# Side-chain requirements for a minibinder against a Gordonia WXG100 protein

Target, a WXG100 family type VII secretion target from Gordonia: MAGRLVFDLEQIRDGKRRFDSFRSELESATKQVRGEAVRSEVTFRGESGDRFRELTEEWLGVSKELDAALGALSDWLGDVGDGYEKAHKINRSMFGGG

Starting design, a minibinder of 70 residues: MSEEEKLESEFAKKVRKAAKEAAKALKEFAKNSGLPDEFKKPLEEADEGDPKEVSSAVRKLLQAIVKMNS

The predicted pose of the binder on its target:
């Protein structure tokens, strides 16, 4: 009872859209830097190249964890929103006589 | 200095930016939702500039929500 979450559908959809936008930015940046890291194996060799790839792998790991967390949040918001739409559809059907 | 160092730095900036914006958005969402203060605490304690802390705060919030709703 106390502490129960209170959302409306617009709030849920807006939140999901914002988090998905952040994920899209991460995915684009990740794709770009992964390509550069692969190319650097040929073009940027030696200790400096190894350090660059090592640091880049650490940040790729950080990015992956953030994306996974935001993805779980986005999926949860999607599930909640679907539940509200289903409840709304049922209520409309009861009133509309369809 | 090197082109590669610039690329790594720019990637780090993008990850930090995404984390910071996500943390802000999540705090706004939580504020409007009426979440109990105990659920907001991980978000408030997280360094928004540290993507690992933001990821952890998001996961803790989700775990709390799932537990409350199960």

The site was a long, largely hydrophobic helical surface of the target, including F19, F22, L26, W59, L66, L73 and W76, together with loop residues near its N terminus. The binder met it mainly through helices 1 and 3. All structures and outcomes here were computed predictions, with no laboratory measurement behind them. Each trial edited the best binder so far, called the reference, and was compared with it.

## Helix 1 near target W59 and helix 3 near target W76

Trial 1 combined F11M, E21D, L62T and V66K. Binder F11 had lain against target A29, T30, V33, W59 and L60, E21 against target F22, and L62 against target A72, L73 and W76, while V66 had no steady partner. The set was predicted to be strongly deleterious. M11 reached only target V33 and T56, and T62 only target L73. D21 kept target F22 but approached the like charge of E25, and K66 met target W76. Reduced hydrophobic packing was a plausible cause, though no edit could be singled out.

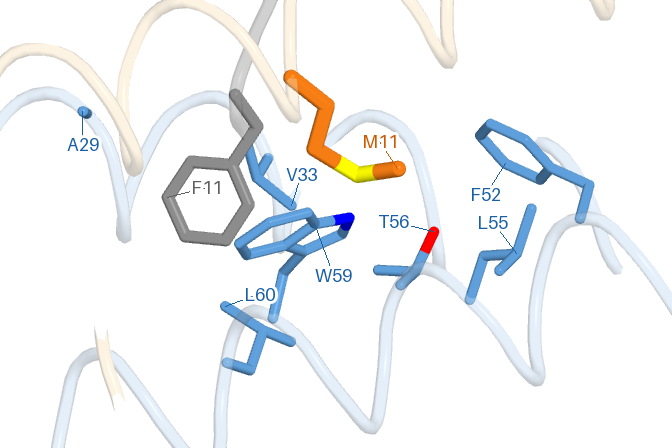
F11M near target V33, T56 and W59, with the old side chain gray, the new one orange and target residues blue. These views use one predicted model apiece and draw its polar contacts as dashes; the text follows the consensus of the predictions, so the two can differ.

Trial 2 made E8Y, replacing a glutamate that touched target F52 and L55 and hydrogen-bonded to W59. The variant was expected to be a much weaker binder. The tyrosine preserved those interactions and added packing on target T56 and W59, while binder A19 lost target L66. The contacts did not readily explain so large a penalty.

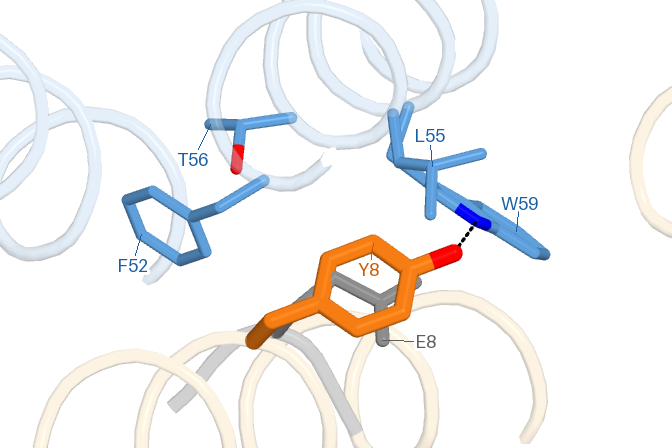
E8Y with target F52, L55, T56 and W59.

In trial 3, E8L, F11W and A12L altered three binder residues around target W59, and R59L replaced one that grazed target E65 and A69. Binding was predicted to be far weaker, and no reliable complex emerged. The added bulk may have crowded target W59.

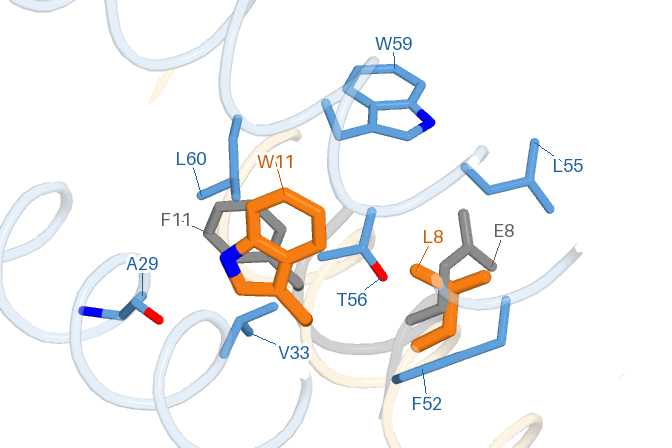
F11W and E8L near target V33, F52 and W59.

Trial 4 made F11L alone, in the pocket between target A29, T30, V33, W59 and L60. This was predicted to be very harmful. Leucine retained only target V33, suggesting that hydrophobicity was insufficient without the reach and flat shape of the phenyl ring.

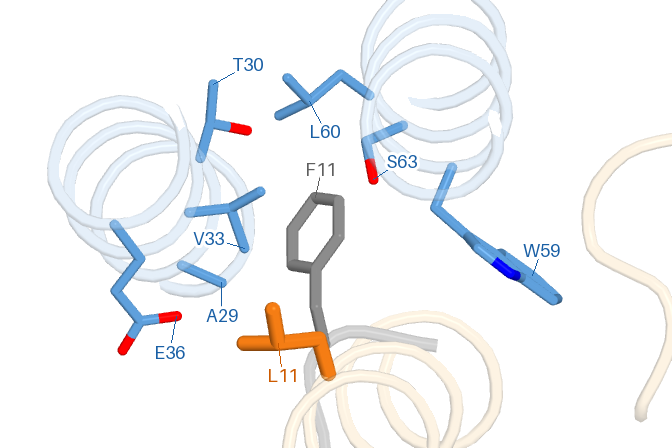
F11L among target A29, V33, W59 and L60.

Trial 5 introduced A19E where the binder's alanine had touched target L66. The edit was predicted to be severely deleterious, leaving the binding mode uncertain. A longer, charged side chain probably could not be buried against that leucine.

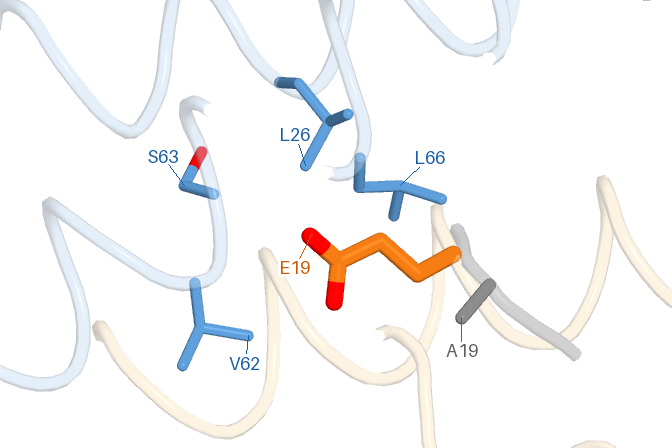
A19E near target S63 and L66, with the variant laid onto the reference pose.

Trial 6 made L62K, replacing the leucine that rested on target A72, L73 and W76. The variant was predicted to bind much more weakly. Lysine kept target A72 and L73 but lost W76, and binder L26 lost target L73. The likely cost was a charge placed on a nonpolar patch.

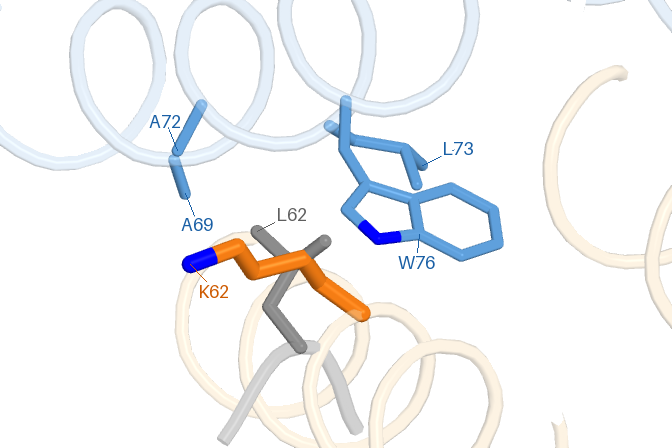
L62K with target A72, L73 and W76.

Trial 7 combined V15I, A25M, R59K and L62N. Binder V15 had contacted target L26, W59 and S63, and A25 target F19 and F22. On helix 3, R59 had brushed target E65 and A69, and L62 had covered the patch at target L73. A much weaker binder was expected, and its placement was unresolved. Crowding along helix 1 or the polar asparagine could have contributed.

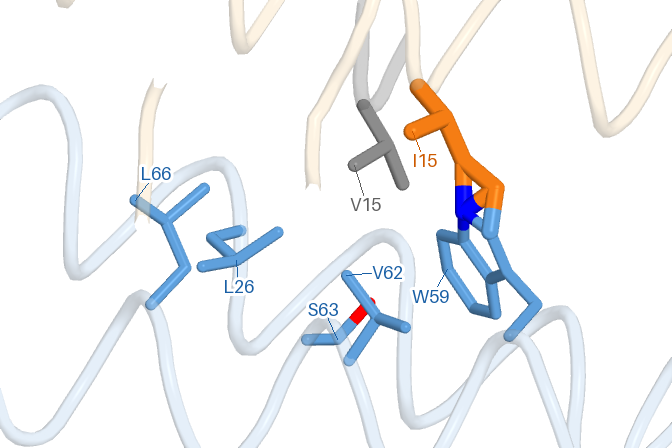
V15I near target L26, W59 and S63.

Trial 8 made F11W alone, changing the ring held between target V33, W59 and L60. It was predicted to be highly deleterious and gave no dependable pose. Together with F11L, this suggested a pocket fitted to phenylalanine, underfilled by leucine and too tight for tryptophan.

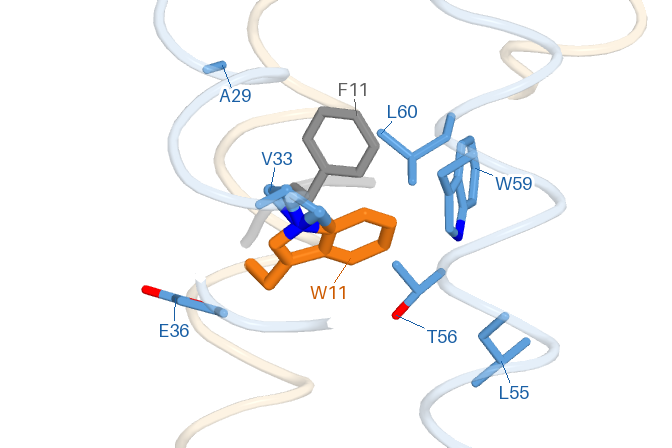
F11W near target V33, W59 and L60.

## Helix 1 along target F22 and the neighboring surface

Trial 9 made A18I, where the binder's alanine had touched only target L26. The edit was predicted to be beneficial. Isoleucine retained that contact and extended to target F22 and E25, probably covering surface that the methyl group had left open. This design became the reference.

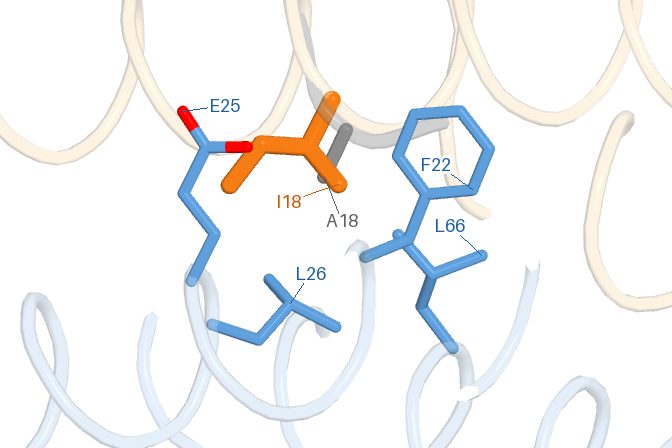
A18I with target F22, E25 and L26.

Trial 10 combined E8Y, F29V, P51I and N69L. Binder E8 had met target F52 and L55, F29 target F7, Q11 and L77, and P51 target W59 and V62, while N69 skimmed target W76. The combination was predicted to be very harmful, with no credible docking arrangement. E8Y had already been costly alone, so little could be inferred about the other edits.

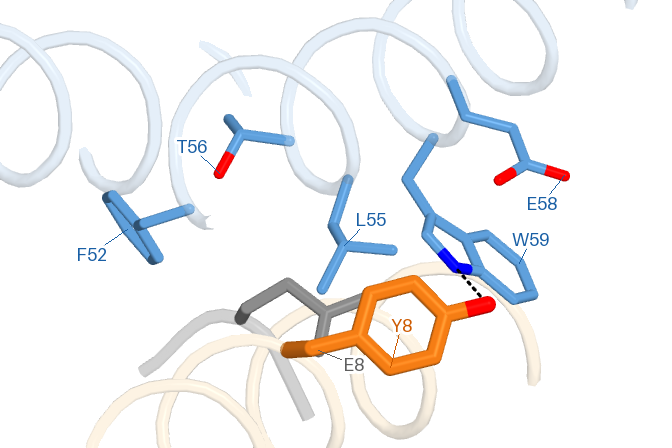
E8Y near target F52, L55 and W59.

Trial 11 brought together F11I, A12L, A22L and V66F. Binder F11 had filled its pocket, A12 had touched target W59, A22 had faced target F22 and L70, and V66 had just reached target W76. Much weaker binding was predicted, without a trustworthy pose. Loss of the ring at position 11 was a likely contributor, and the enlarged alanine positions may have added crowding.

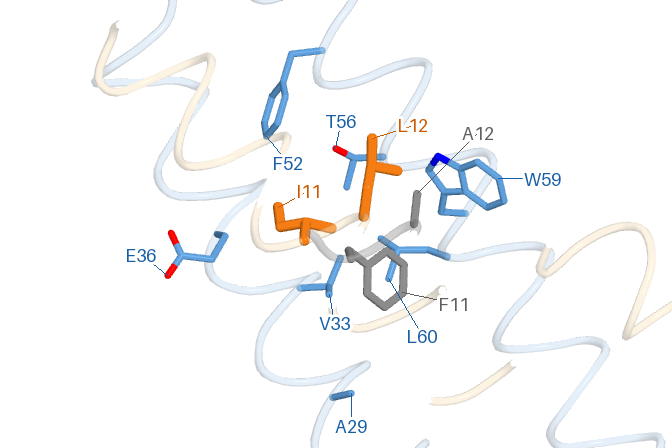
F11I and A12L near target V33, W59 and L60.

Trial 12 made E21D, shortening a side chain that touched target F22 and lay near the negative charge of target E25. The change was predicted to be neutral. Aspartate kept the ring contact and was no longer close to that charge, suggesting that the repulsion had mattered little. The reference retained E21.

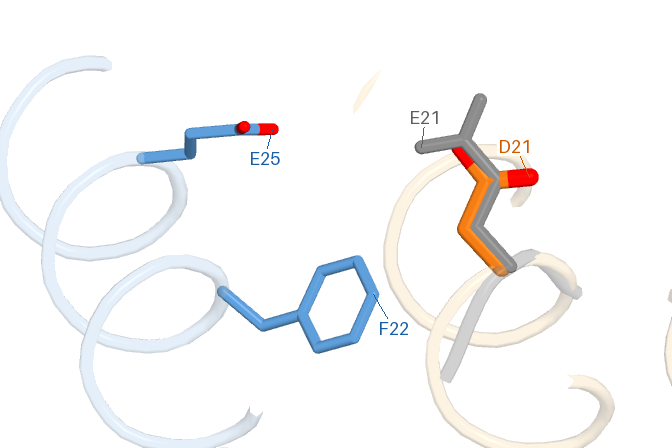
E21D with target F22 and E25.

Trial 13 combined E4A, E8D, L26H and L62D. Binder E4 had contacted target F44 and F52, E8 target F52 and L55, L26 target F19 and L73, and L62 target A72, L73 and W76. The result was expected to be a far weaker binder. A4 and H26 kept their partners, and D8 lost target F52 but hydrogen-bonded to T56. D62 made only glancing contact with target A72. Polar groups at formerly hydrophobic positions offered a likely explanation, and the aspartate echoed the charge introduced by L62K.

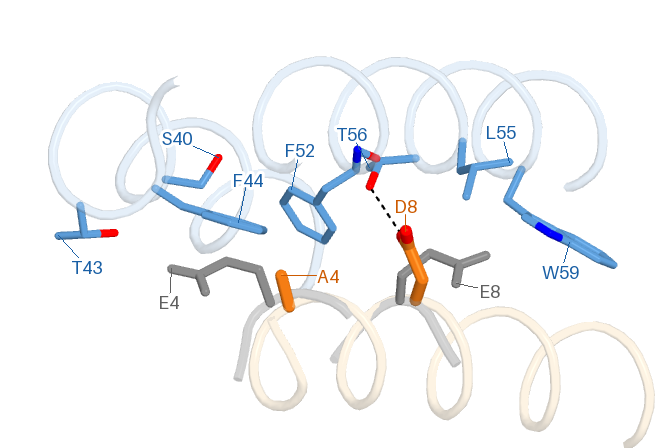
E8D and E4A near target F44, F52, L55 and T56.

In trial 14, the edits were E8A, F11D, I18L and V58F. Binder E8 had lain on target F52 and L55, F11 in its pocket, I18 on target F22, E25 and L26, and V58 on target A69. The set was predicted to be strongly deleterious, and no convincing complex formed. A carboxylate in the phenylalanine pocket was the most evident suspect, although it was not tested alone.

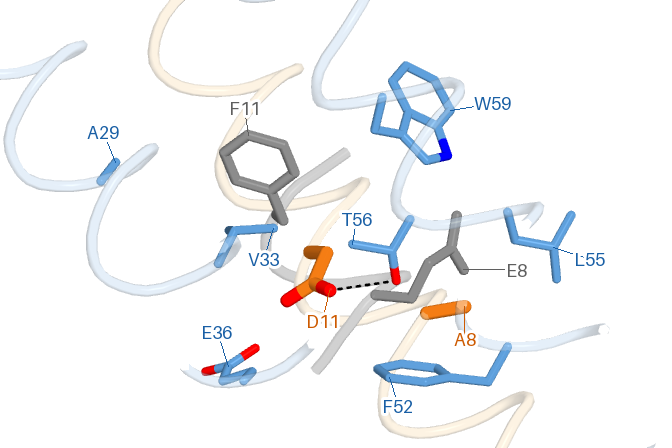
F11D and E8A near target V33, F52 and W59.

Trial 15 made L7I, I18K, A25I and S55V. Binder L7 had touched target E36, I18 the surface around target L26, and A25 target F19 and F22, while S55 hydrogen-bonded to the backbone of target L66. The variant was predicted to bind far more weakly and could not be placed reliably. Valine lacked the hydroxyl for that bond, and lysine brought charge to a largely nonpolar contact, either of which might have mattered.

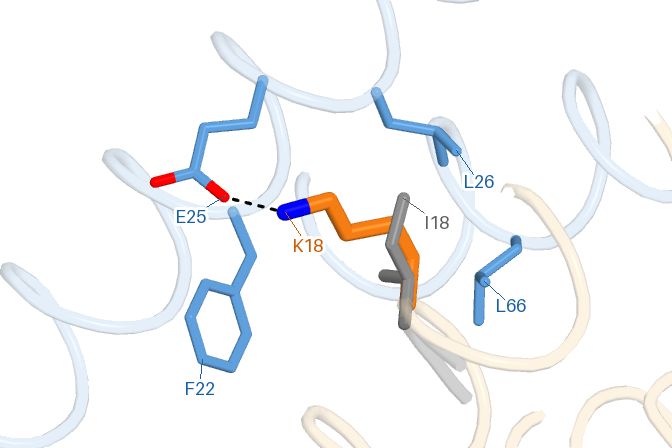
I18K near target F22, E25 and L26.

Trial 16 combined A22Y, L35V, S55N and M68Q. Binder A22 had sat against target F22 and L70, L35 against target L5, and M68 against target G3 and L5, with S55 bonded to the target's L66 backbone. These edits were predicted to be very harmful, leaving the pose undetermined. Tyrosine may have been too large for the alanine's space, but the other edits confounded that reading.

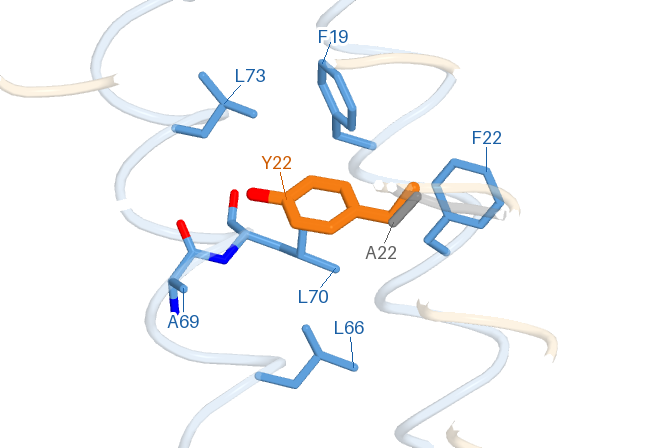
A22Y near target F19, F22, L70 and L73, with the variant laid onto the reference pose.

## Helix 3, target W76 and the target's N-terminal loop

Trial 17 made A12G, K52R, L62T and M68K. Binder A12 had touched target W59, K52 target V62, L62 target A72, L73 and W76, and M68 target G3 and L5. Together the edits were predicted to be harmless but no improvement. G12 and T62 made only marginal contacts, R52 kept target V62, and K68 kept its partners while hydrogen-bonding to the backbone of target G3. Binder L35 and F39 also gained target F7 and L5, respectively. Gains may have offset losses, and the edits were not carried forward.

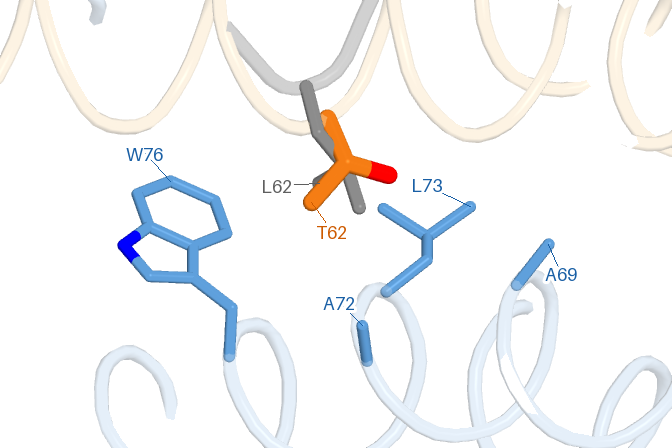
L62T near target A72, L73 and W76.

Trial 18 combined K52R, I65L, M68Y and N69Q. Binder K52 had contacted target V62, I65 target W76, and M68 target G3 and L5, while N69 only grazed target W76. The variant was predicted to bind more tightly. R52 added a salt bridge to target E65, and L65 bridged target L5, F7 and W76. Y68 kept its packing and formed a backbone-to-backbone hydrogen bond with target R4, while Q69 packed against and hydrogen-bonded to target W76. A firmer hold on the loop and tryptophan probably helped, though no edit was isolated. All four entered the reference.

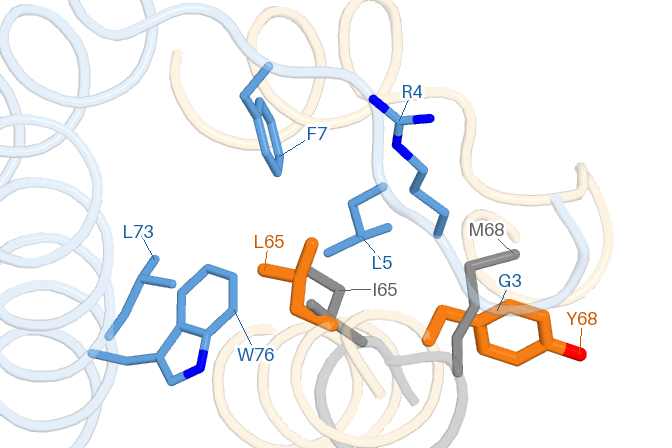
I65L and M68Y with target G3, R4, L5, F7 and W76.

Trial 19 made L62T alone, replacing the leucine on target A72, L73 and W76. The edit was predicted to be neutral. Threonine touched only target A72. Binder L65 lost target L5 and F7, and Q69 lost its hydrogen bond, while Y68 gained bonds to the backbone of target G3 and R4. Position 62 thus appeared to tolerate a small, uncharged residue better than a charged one, at least in this background. The reference kept L62.

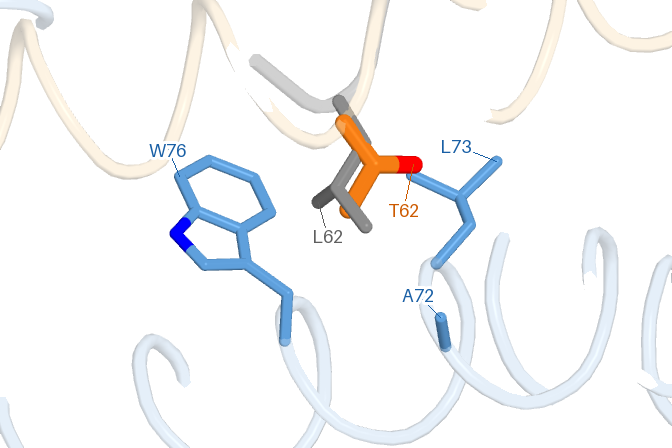
L62T with target A72, L73 and W76.

## The complex and its interface

The best design overall came from trial 18 and carried A18I, K52R, I65L, M68Y and N69Q. It had a confidently modelled interface and was expected to be a much stronger binder than the starting design.

Final sequence: MSEEEKLESEFAKKVRKIAKEAAKALKEFAKNSGLPDEFKKPLEEADEGDPREVSSAVRKLLQALVKYQS

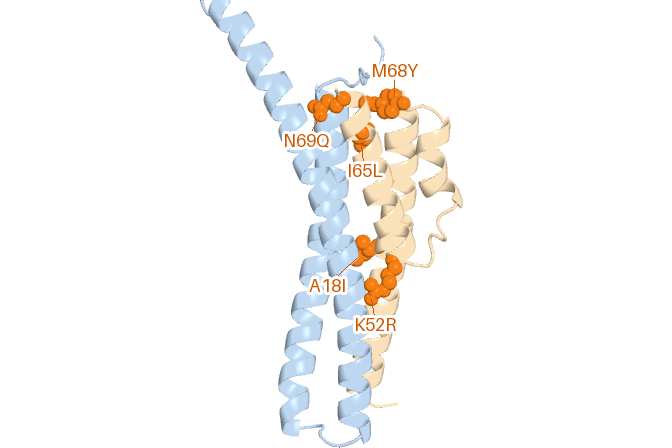
The final complex, with the target pale blue, the binder pale orange and side chains that differ from the start as orange spheres.

The predictions favored closely fitted hydrophobic side chains along binder helix 1: phenylalanine at 11 in the pocket at target V33, W59 and L60, isoleucine at 18 over target F22 and L26, and alanine at 19. Glutamate was preferred to tyrosine at 8, whereas 21 accepted either acidic residue. Small residues at 22 and 25, L26, F29 and the S55 hydroxyl were retained, but were altered only in combined trials.

On binder helix 3, the predictions favored an uncharged residue at 62 and, as a group, arginine at 52 for target E65, with leucine at 65, tyrosine at 68 and glutamine at 69 engaging the target's N-terminal loop and W76. They disfavored replacing F11, placing glutamate at 19 or lysine at 62, and, more tentatively, adding bulk where the helices already lay close together.